Redesigning a minibinder against a DUF1896 domain-containing protein

The target is a DUF1896 domain-containing protein from Runella, and its sequence is: MNSTDLDFFELYLTDFLQSDFPELLRKLSSSEIKTLLTVRASNATTAFENARREGLTVMAAQEVAIHSLVKGLDFSIYNFLHDTLEKEFKQIFETLTQQQRLVPILLSFCAPLNDFILQYEIDDTPTKQIRYSLIVNTLSQALAKVV
The starting binder, a 94-residue minibinder, is: MVLIFEFEDDDDEDAREFFRRVVRRVAEEFERHVGSVRRIRVRIGRHEIIVYVDSDDIEEGYFYLRMLLLVIWRKFRRRYRGRFSGFPFFYRFR

Backbone model:
Amino acid sequence: MNSTDLDFFELYLTDFLQSDFPELLRKLSSSEIKTLLTVRASNATTAFENARREGLTVMAAQEVAIHSLVKGLDFSIYNFLHDTLEKEFKQIFETLTQQQRLVPILLSFCAPLNDFILQYEIDDTPTKQIRYSLIVNTLSQALAKVV
Amino acid sequence: MVLIFEFEDDDDEDAREFFRRVVRRVAEEFERHVGSVRRIRVRIGRHEIIVYVDSDDIEEGYFYLRMLLLVIWRKFRRRYRGRFSGFPFFYRFR
């Protein structure tokens, strides 16, 4: 494994965090972000090397490495909010997108709704429907304060 | 080493245009990270997109194009979540 491979794991993780966990990036300092990237990319490099040593193909070894790289980052609250706003409040979603206000507003919703949305992810199907409706109602109230 | 994406006439036009933009942007980002050592080029056609990597090592080239594919797929899946059960365009390596 050469330094170019480590750079690609860091590139992948950077893009992944920007896309799925932007609220985490806003919370962490530049030093903390560099440590997060370096540690996880190093672990992914080790996982890739071990998988190759065990005889896995480059493709399979990359999949093992990516799994290690993003371990513990299985559910994106930011993307859940993005998708929910797009689905349930489409006109507002399009307006905020055009005004370039969508991302800051979604980020402002992450912390207040964190635990509620995480509980939704683990709920069984009947409870999940009820909790989804409560999340939508809460978003409607929060959006009324912004629009 | 070459990664080829193929479009059918009945594919969603908005999805195809988004996909073209994503491929171009991701390839540019990757080239900036490896550009002094490796070149990554993109050719955009009506029915295909071809991504080239200029590498002396076939395994290295395949690694780069696979990582690029995984980044592209994640961005596309993120944008169109729920509309496709899997990656919606045919692709192959050459």
Structures and changes in binding alike were computed with a structure prediction model, and nothing here was measured at the bench.

The first design carried two edits in the binder's helix 2, Phe63Tyr and Arg74Leu, and is expected to be a weaker binder than the starting design, which remained the incumbent. Phe63 had packed on the target's Asp5, Phe48, Val58 and Gln62, while Arg74 had packed on Tyr12, Asp15 and Phe16 and formed a salt bridge with Asp15. The variant's pose was uncertain, so its new contacts are unknown. Leucine cannot form that salt bridge, which may be part of the cost, but the edits were not separated.

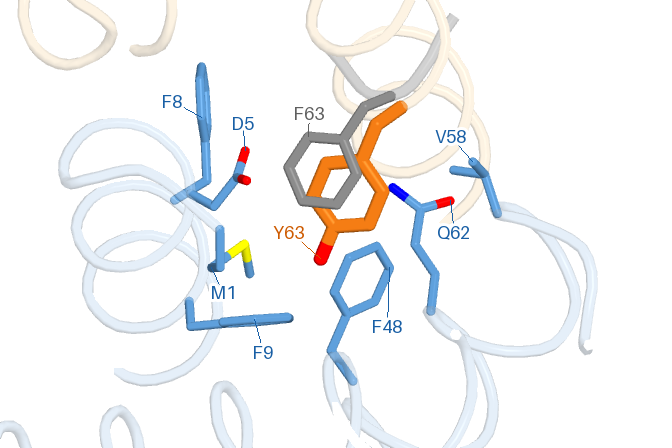
Close-up of Phe63Tyr in the binder, with the old side chain gray, the new one orange and target residues including Asp5, Phe48, Val58 and Gln62 blue. Throughout, dashed lines are the polar contacts of just the one model drawn; some don't hold up in repeat predictions, and the text doesn't count them.

The next design combined Arg74His and Arg79Asn, again in helix 2, and it too is expected to be a weaker binder than the incumbent. Arg79 had no steady contact with the target, whereas Arg74 held Asp15 as before. The variant was not placed reliably. Histidine is shorter than arginine and often uncharged, so a poorer partnership with Asp15 is a plausible reason, though the pairing leaves it unproven. Neither edit was kept.

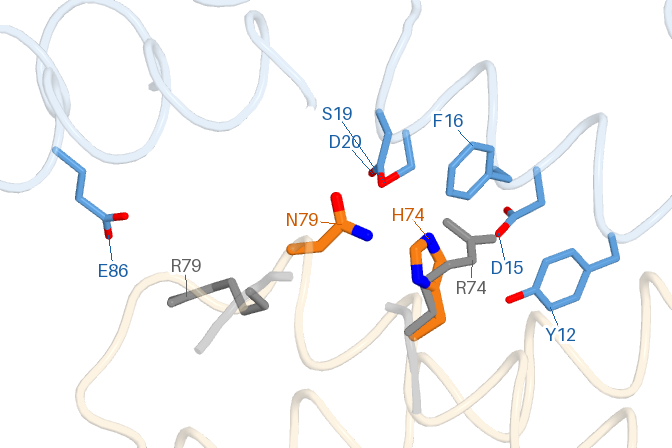
Close-up of Arg74His and Arg79Asn in the binder, with the target's Tyr12, Asp15 and Phe16 among the residues drawn.

Lys75Tyr was then tried alone, one residue along helix 2, and the result is expected to be a weaker binder. Lys75 had made a salt bridge with the target's Asp15. Tyrosine is neutral, so losing that charge pairing is the likeliest explanation, although the new side chain's position was uncertain. The lysine stayed.

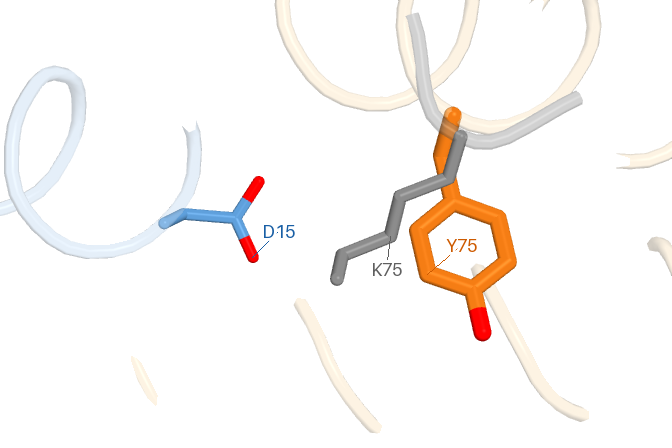
Close-up of Lys75Tyr in the binder, with the target's Asp15.

Arg66Ser, another single edit in helix 2, gave a design that is expected to be a far stronger binder, and it became the incumbent. Arg66 had packed on the target's Met59 and Gln62 and hydrogen-bonded to Gln62; Ser66 kept the hydrogen bond. Nearby, the binder's Leu70 gained packing on Ile66, while Glu59 lost contact with Val58 and Tyr62 with Met59. A small polar side chain may suit this spot better than a long charged one, but the contacts alone do not account for so large a gain.

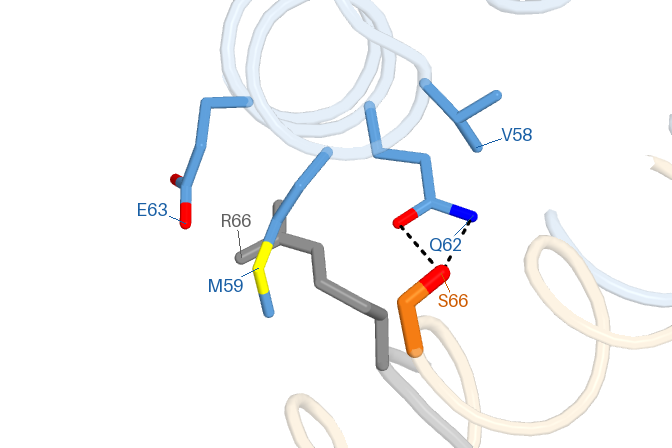
Close-up of Arg66Ser in the binder, with the target's Val58, Met59, Gln62 and Glu63.

Onto that design went His47Asn, in a loop, and Val71Phe, in helix 2. The pair is expected to make a stronger binder, and both edits were carried forward. Residue 47 had no steady target contact before or after. Val71 had packed on the target's Tyr12, and Phe71 reached Leu11 as well. The larger aromatic surface probably helped, though the pair was never split.

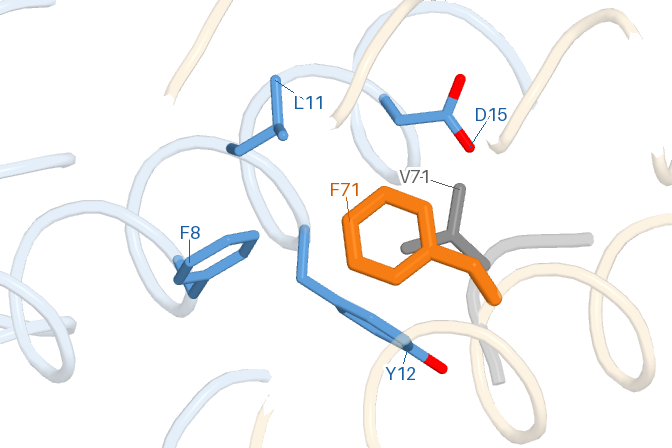
Close-up of Val71Phe in the binder, with the target's Phe8, Leu11, Tyr12 and Asp15.

Ser66Ile and Arg74Val came next, both in helix 2, and this design is expected to be a far weaker binder than the incumbent. Ser66 had packed on Met59 and hydrogen-bonded to Gln62, and Arg74 had its salt bridge with Asp15. Neither replacement was confidently positioned. Both are purely hydrophobic and can offer neither interaction through their side chains, which fits the large predicted loss without dividing the blame. Both were dropped.

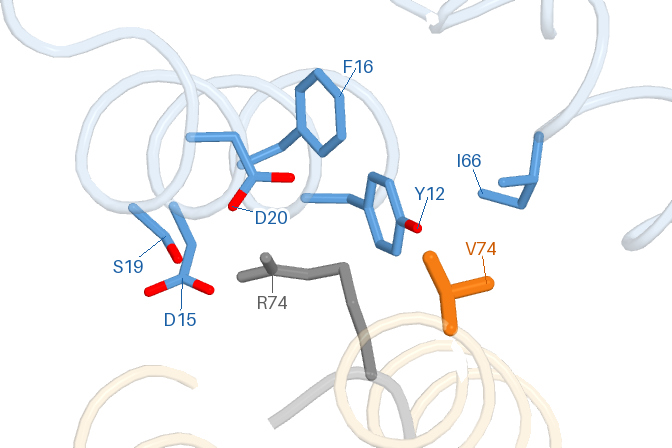
Close-up of Arg74Val in the binder, with the target's Tyr12, Asp15 and Phe16 among the residues drawn.

Another design paired Phe30Tyr, in the binder's helix 1, with Phe71Leu, in helix 2. It is expected to be a far weaker binder, and the incumbent stood. Tyr30 still packed on the target's Phe8 and Leu11. Leu71 kept Tyr12 and touched Asp15 but gave up Leu11, and the binder's Glu29 also lost Leu11. One possible cause is the polar hydroxyl that tyrosine brings to a greasy patch; another is the smaller side chain at 71.

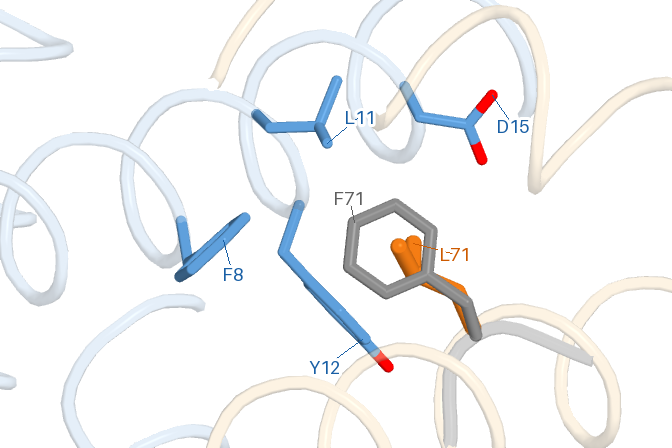
Close-up of Phe71Leu in the binder, with the target's Phe8, Leu11, Tyr12 and Asp15.

Three edits followed together: Phe30Val in helix 1, Leu69Met in helix 2 and Arg81Lys in the loop after it. Predicted binding was about level with the incumbent, so none was adopted. Val30 kept Phe8 but lost Leu11, Met69 still packed on Met59, and Lys81 retained the salt bridges with Asp83 and Glu86 while losing a hydrogen bond to His82. These are mostly like-for-like swaps, which probably explains the small effect.

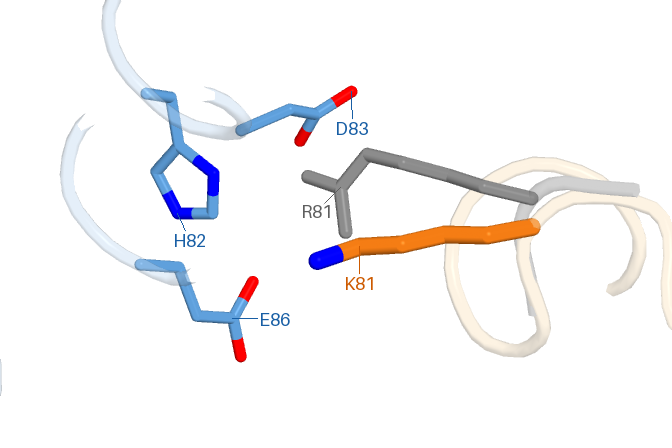
Close-up of Arg81Lys in the binder, with the target's His82, Asp83 and Glu86.

Met67Asn and Arg74Glu, both in helix 2, made a design that is expected to be a far weaker binder. Met67 had packed on the target's Phe8, Phe9, Tyr12 and Gln62, a largely aromatic setting, and Arg74 had paired with Asp15. The new side chains had no dependable placement. Glutamate would put a negative charge near Asp15, and asparagine is a poor match for the aromatic rings, so either edit could have hurt. Met67 and Arg74 were retained.

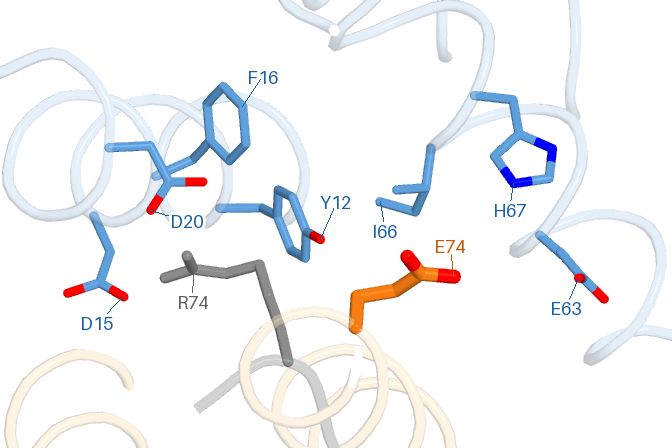
Close-up of Arg74Glu in the binder, with the target's Tyr12, Asp15 and Phe16 among the residues drawn.

Phe71Met, tested by itself, is expected to bind about as well as the incumbent and was not adopted. Met71 held on to the target's Leu11 and Tyr12 and added Asp15. A long, flexible hydrophobic side chain seems able to cover much the same surface as phenylalanine.

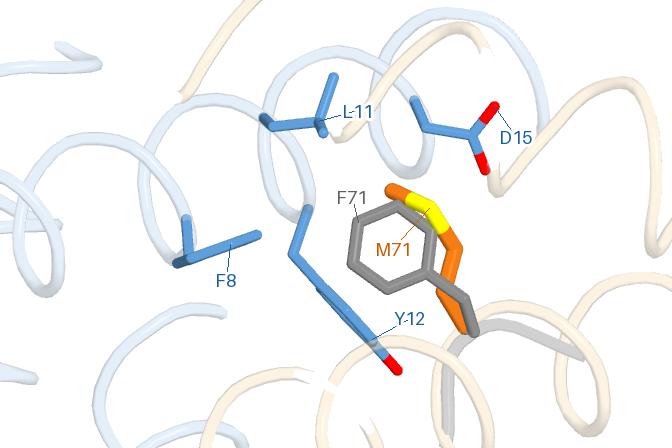
Close-up of Phe71Met in the binder, with the target's Phe8, Leu11, Tyr12 and Asp15.

Glu8Lys, in a loop, and Val34Leu, in helix 1, were introduced together. This design is expected to be a stronger binder and replaced the incumbent, with both edits kept. Residue 8 had no steady contact in either version, and residue 34 packed on the target's Phe8 in both. The binder's His33 gained Leu6, while Phe63 lost Asp5 and Tyr64 lost Thr4. Leucine's extra bulk against Phe8 may have helped, but the contacts give no clear reason.

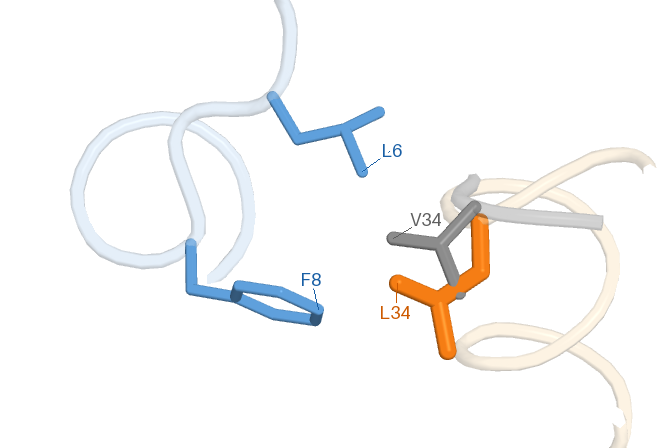
Close-up of Val34Leu in the binder, with the target's Leu6 and Phe8.

Phe71Ile in helix 2 was paired with Phe87Tyr in a loop, and the outcome is expected to be a weaker binder. Ile71 kept Tyr12 but lost Leu11, while residue 87 had no steady target contact either way. Elsewhere, His33 lost Leu6 and Phe8, and Arg74 lost a hydrogen bond to Ser19. The shorter isoleucine probably covers less of the target, though Phe87Tyr cannot be excluded as a contributor. Phe71 stayed.

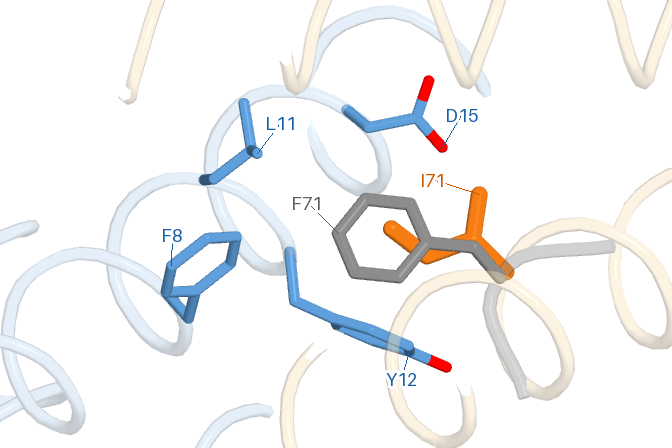
Close-up of Phe71Ile in the binder, with the target's Phe8, Leu11, Tyr12 and Asp15.

With Leu70Lys in helix 2 and Arg81Asp in the following loop, the design is expected to bind about as well as the incumbent, which was retained. Lys70 lost Met59 but gained a salt bridge with the target's Glu63. Asp81 gave up the salt bridge with Asp83, as its negative charge would lead one to expect. A gain at one site may have offset a loss at the other.

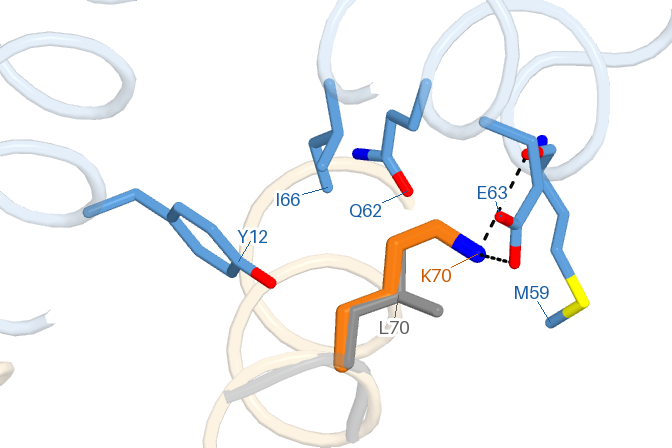
Close-up of Leu70Lys in the binder, with the target's Tyr12, Met59, Gln62, Glu63 and Ile66.

Val2Glu in strand 1, Glu29Lys in helix 1 and Leu70Asn in helix 2 then arrived together. This design is expected to be a stronger binder, and all three edits were carried forward. Residue 2 had no steady contact. Glu29 had sat close to the target's Asp15, a like charge, whereas Lys29 formed a salt bridge with it and still packed on Leu11. Asn70 hydrogen-bonded to Gln62 and kept Ile66, but lost Met59 and Glu63. The charge reversal at 29 offers the simplest explanation, though the three were not tested apart.

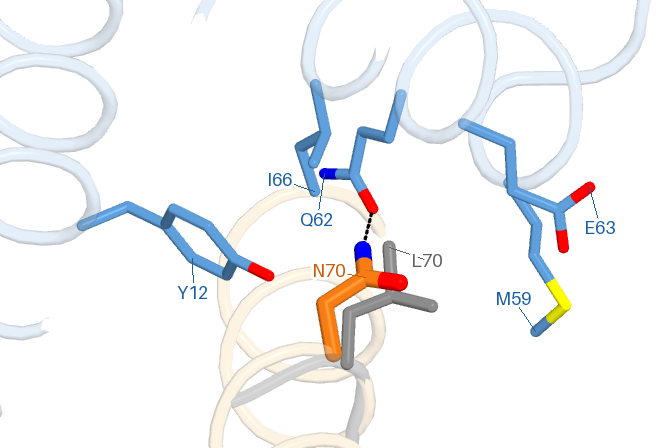
Close-up of Leu70Asn in the binder, with the target's Tyr12, Met59, Gln62, Glu63 and Ile66.

Phe30Tyr returned, this time with Glu59Gln in helix 2, and the combination is expected to be a far weaker binder than the incumbent. Tyr30 again kept Phe8 and Leu11. Glu59 had formed a salt bridge with the target's Arg52 and packed on Val58; Gln59 retained only marginal contact with either. Removing the negative charge that paired with Arg52 probably mattered, with tyrosine's added polarity a second candidate. Both edits were discarded.

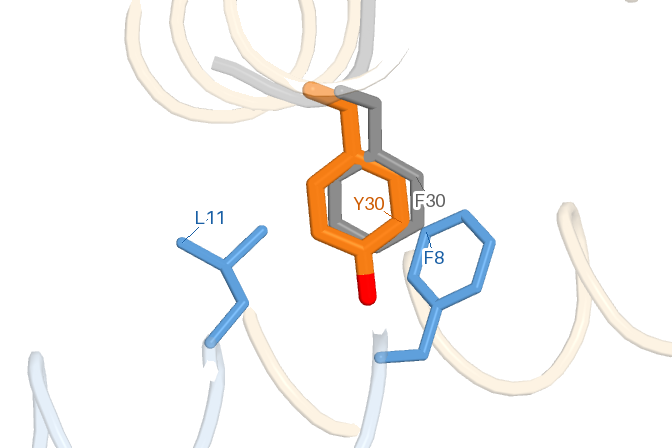
Close-up of Phe30Tyr in the binder, with the target's Phe8 and Leu11.

Phe30Gln and Lys75Tyr were combined next, and this design is also expected to be a far weaker binder. Gln30 kept Phe8 but lost Leu11, and Tyr75 replaced the salt bridge with a hydrogen bond to Asp15. Ser66 also lost its contacts with Met59 and Gln62. A polar side chain among hydrophobic ones and a missing positive charge would both be expected to cost binding. The incumbent kept its Phe30 and Lys75.

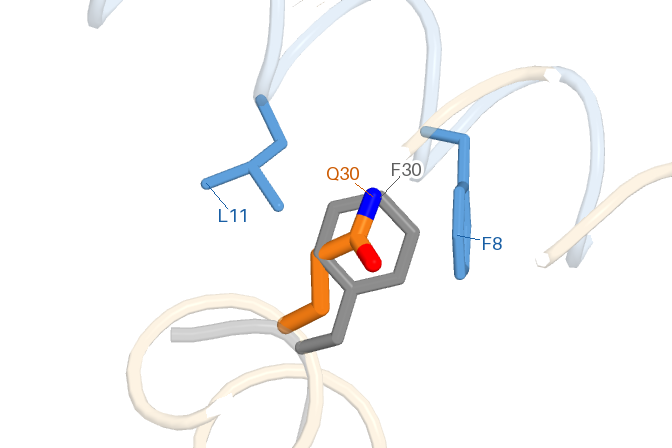
Close-up of Phe30Gln in the binder, with the target's Phe8 and Leu11.

Gly35Ala, in a loop, and Phe90Asn, in strand 4, together left predicted binding about unchanged, and neither was adopted. Neither position had a steady target contact before or after, which is consistent with the small effect.

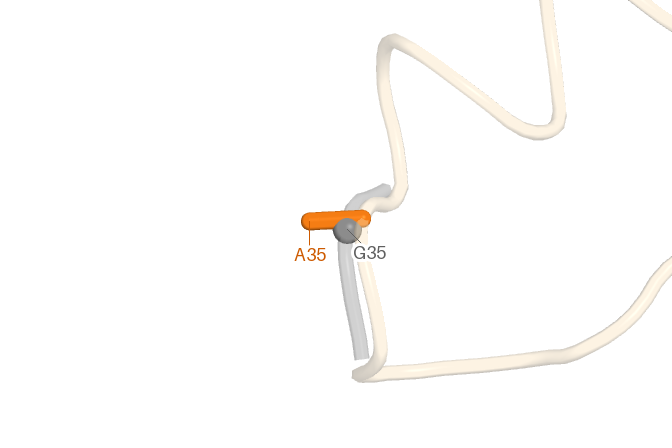
Close-up of Gly35Ala in the binder, with no target residue close enough to be drawn.

Arg39Asp and Ser55Val, both in loops, are likewise expected to make little difference, and the incumbent stood. Neither residue touched the target steadily in either version. Some helix 1 packing was lost, including Leu34 on Phe8, without a clear change in predicted binding.

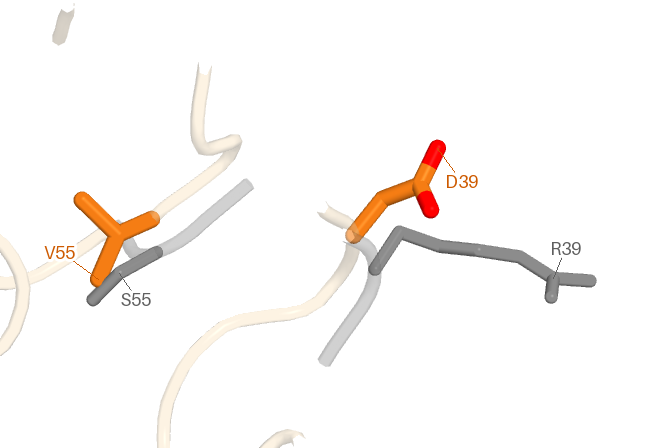
Close-up of Arg39Asp and Ser55Val in the binder, with no target residue close enough to be drawn.

The best design overall was therefore the one that introduced Val2Glu, Glu29Lys and Leu70Asn on top of Arg66Ser, His47Asn, Val71Phe, Glu8Lys and Val34Leu. It is expected to be a far stronger binder than the starting design, and its sequence is: MELIFEFKDDDDEDAREFFRRVVRRVAEKFERHLGSVRRIRVRIGRNEIIVYVDSDDIEEGYFYLSMLLNFIWRKFRRRYRGRFSGFPFFYRFR

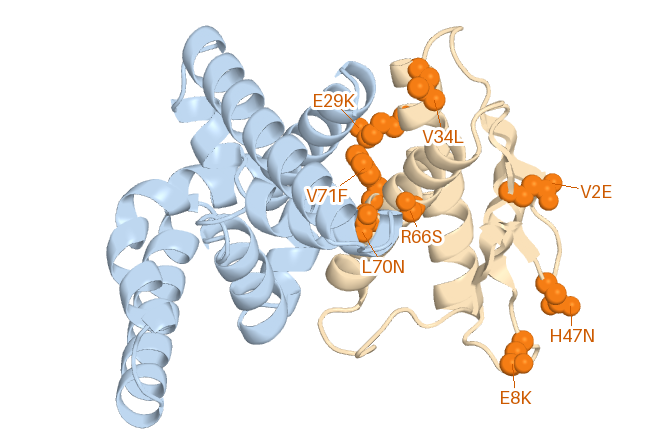
The whole final complex, with the target pale blue, the binder pale orange and the side chains that differ from the start shown as orange spheres.

For this target, the predictions favor a binder whose two helices combine hydrophobic packing with well-placed charge. Around the target's Asp15 they favor positive side chains: Lys75 has the clearest support, since replacing it alone was unfavorable, and every replacement of Arg74 fell in a weaker design, though always alongside another edit. Lys29 fits the same pattern. On the other side of the site, a negative charge at Glu59 suits the target's Arg52.

Against the target's Phe8, Leu11 and Tyr12, the predictions favor hydrophobic side chains at 30, 34, 67 and 71. At 71, phenylalanine and methionine looked equivalent, while leucine and isoleucine appeared only in weaker combinations. At 30, valine was tolerated in a mixed design, but tyrosine and glutamine came with large predicted losses. Phe63 is best left alone, on the evidence of one paired edit. Near Gln62, a small polar serine at 66 has the strongest support, and asparagine at 70 is promising but was not isolated.

What to avoid, on these predictions, is negative or neutral replacements facing Asp15 and polar groups within the hydrophobic patch. Position 81 tolerated change in mixed designs, and edits at positions without target contact offer little clear leverage.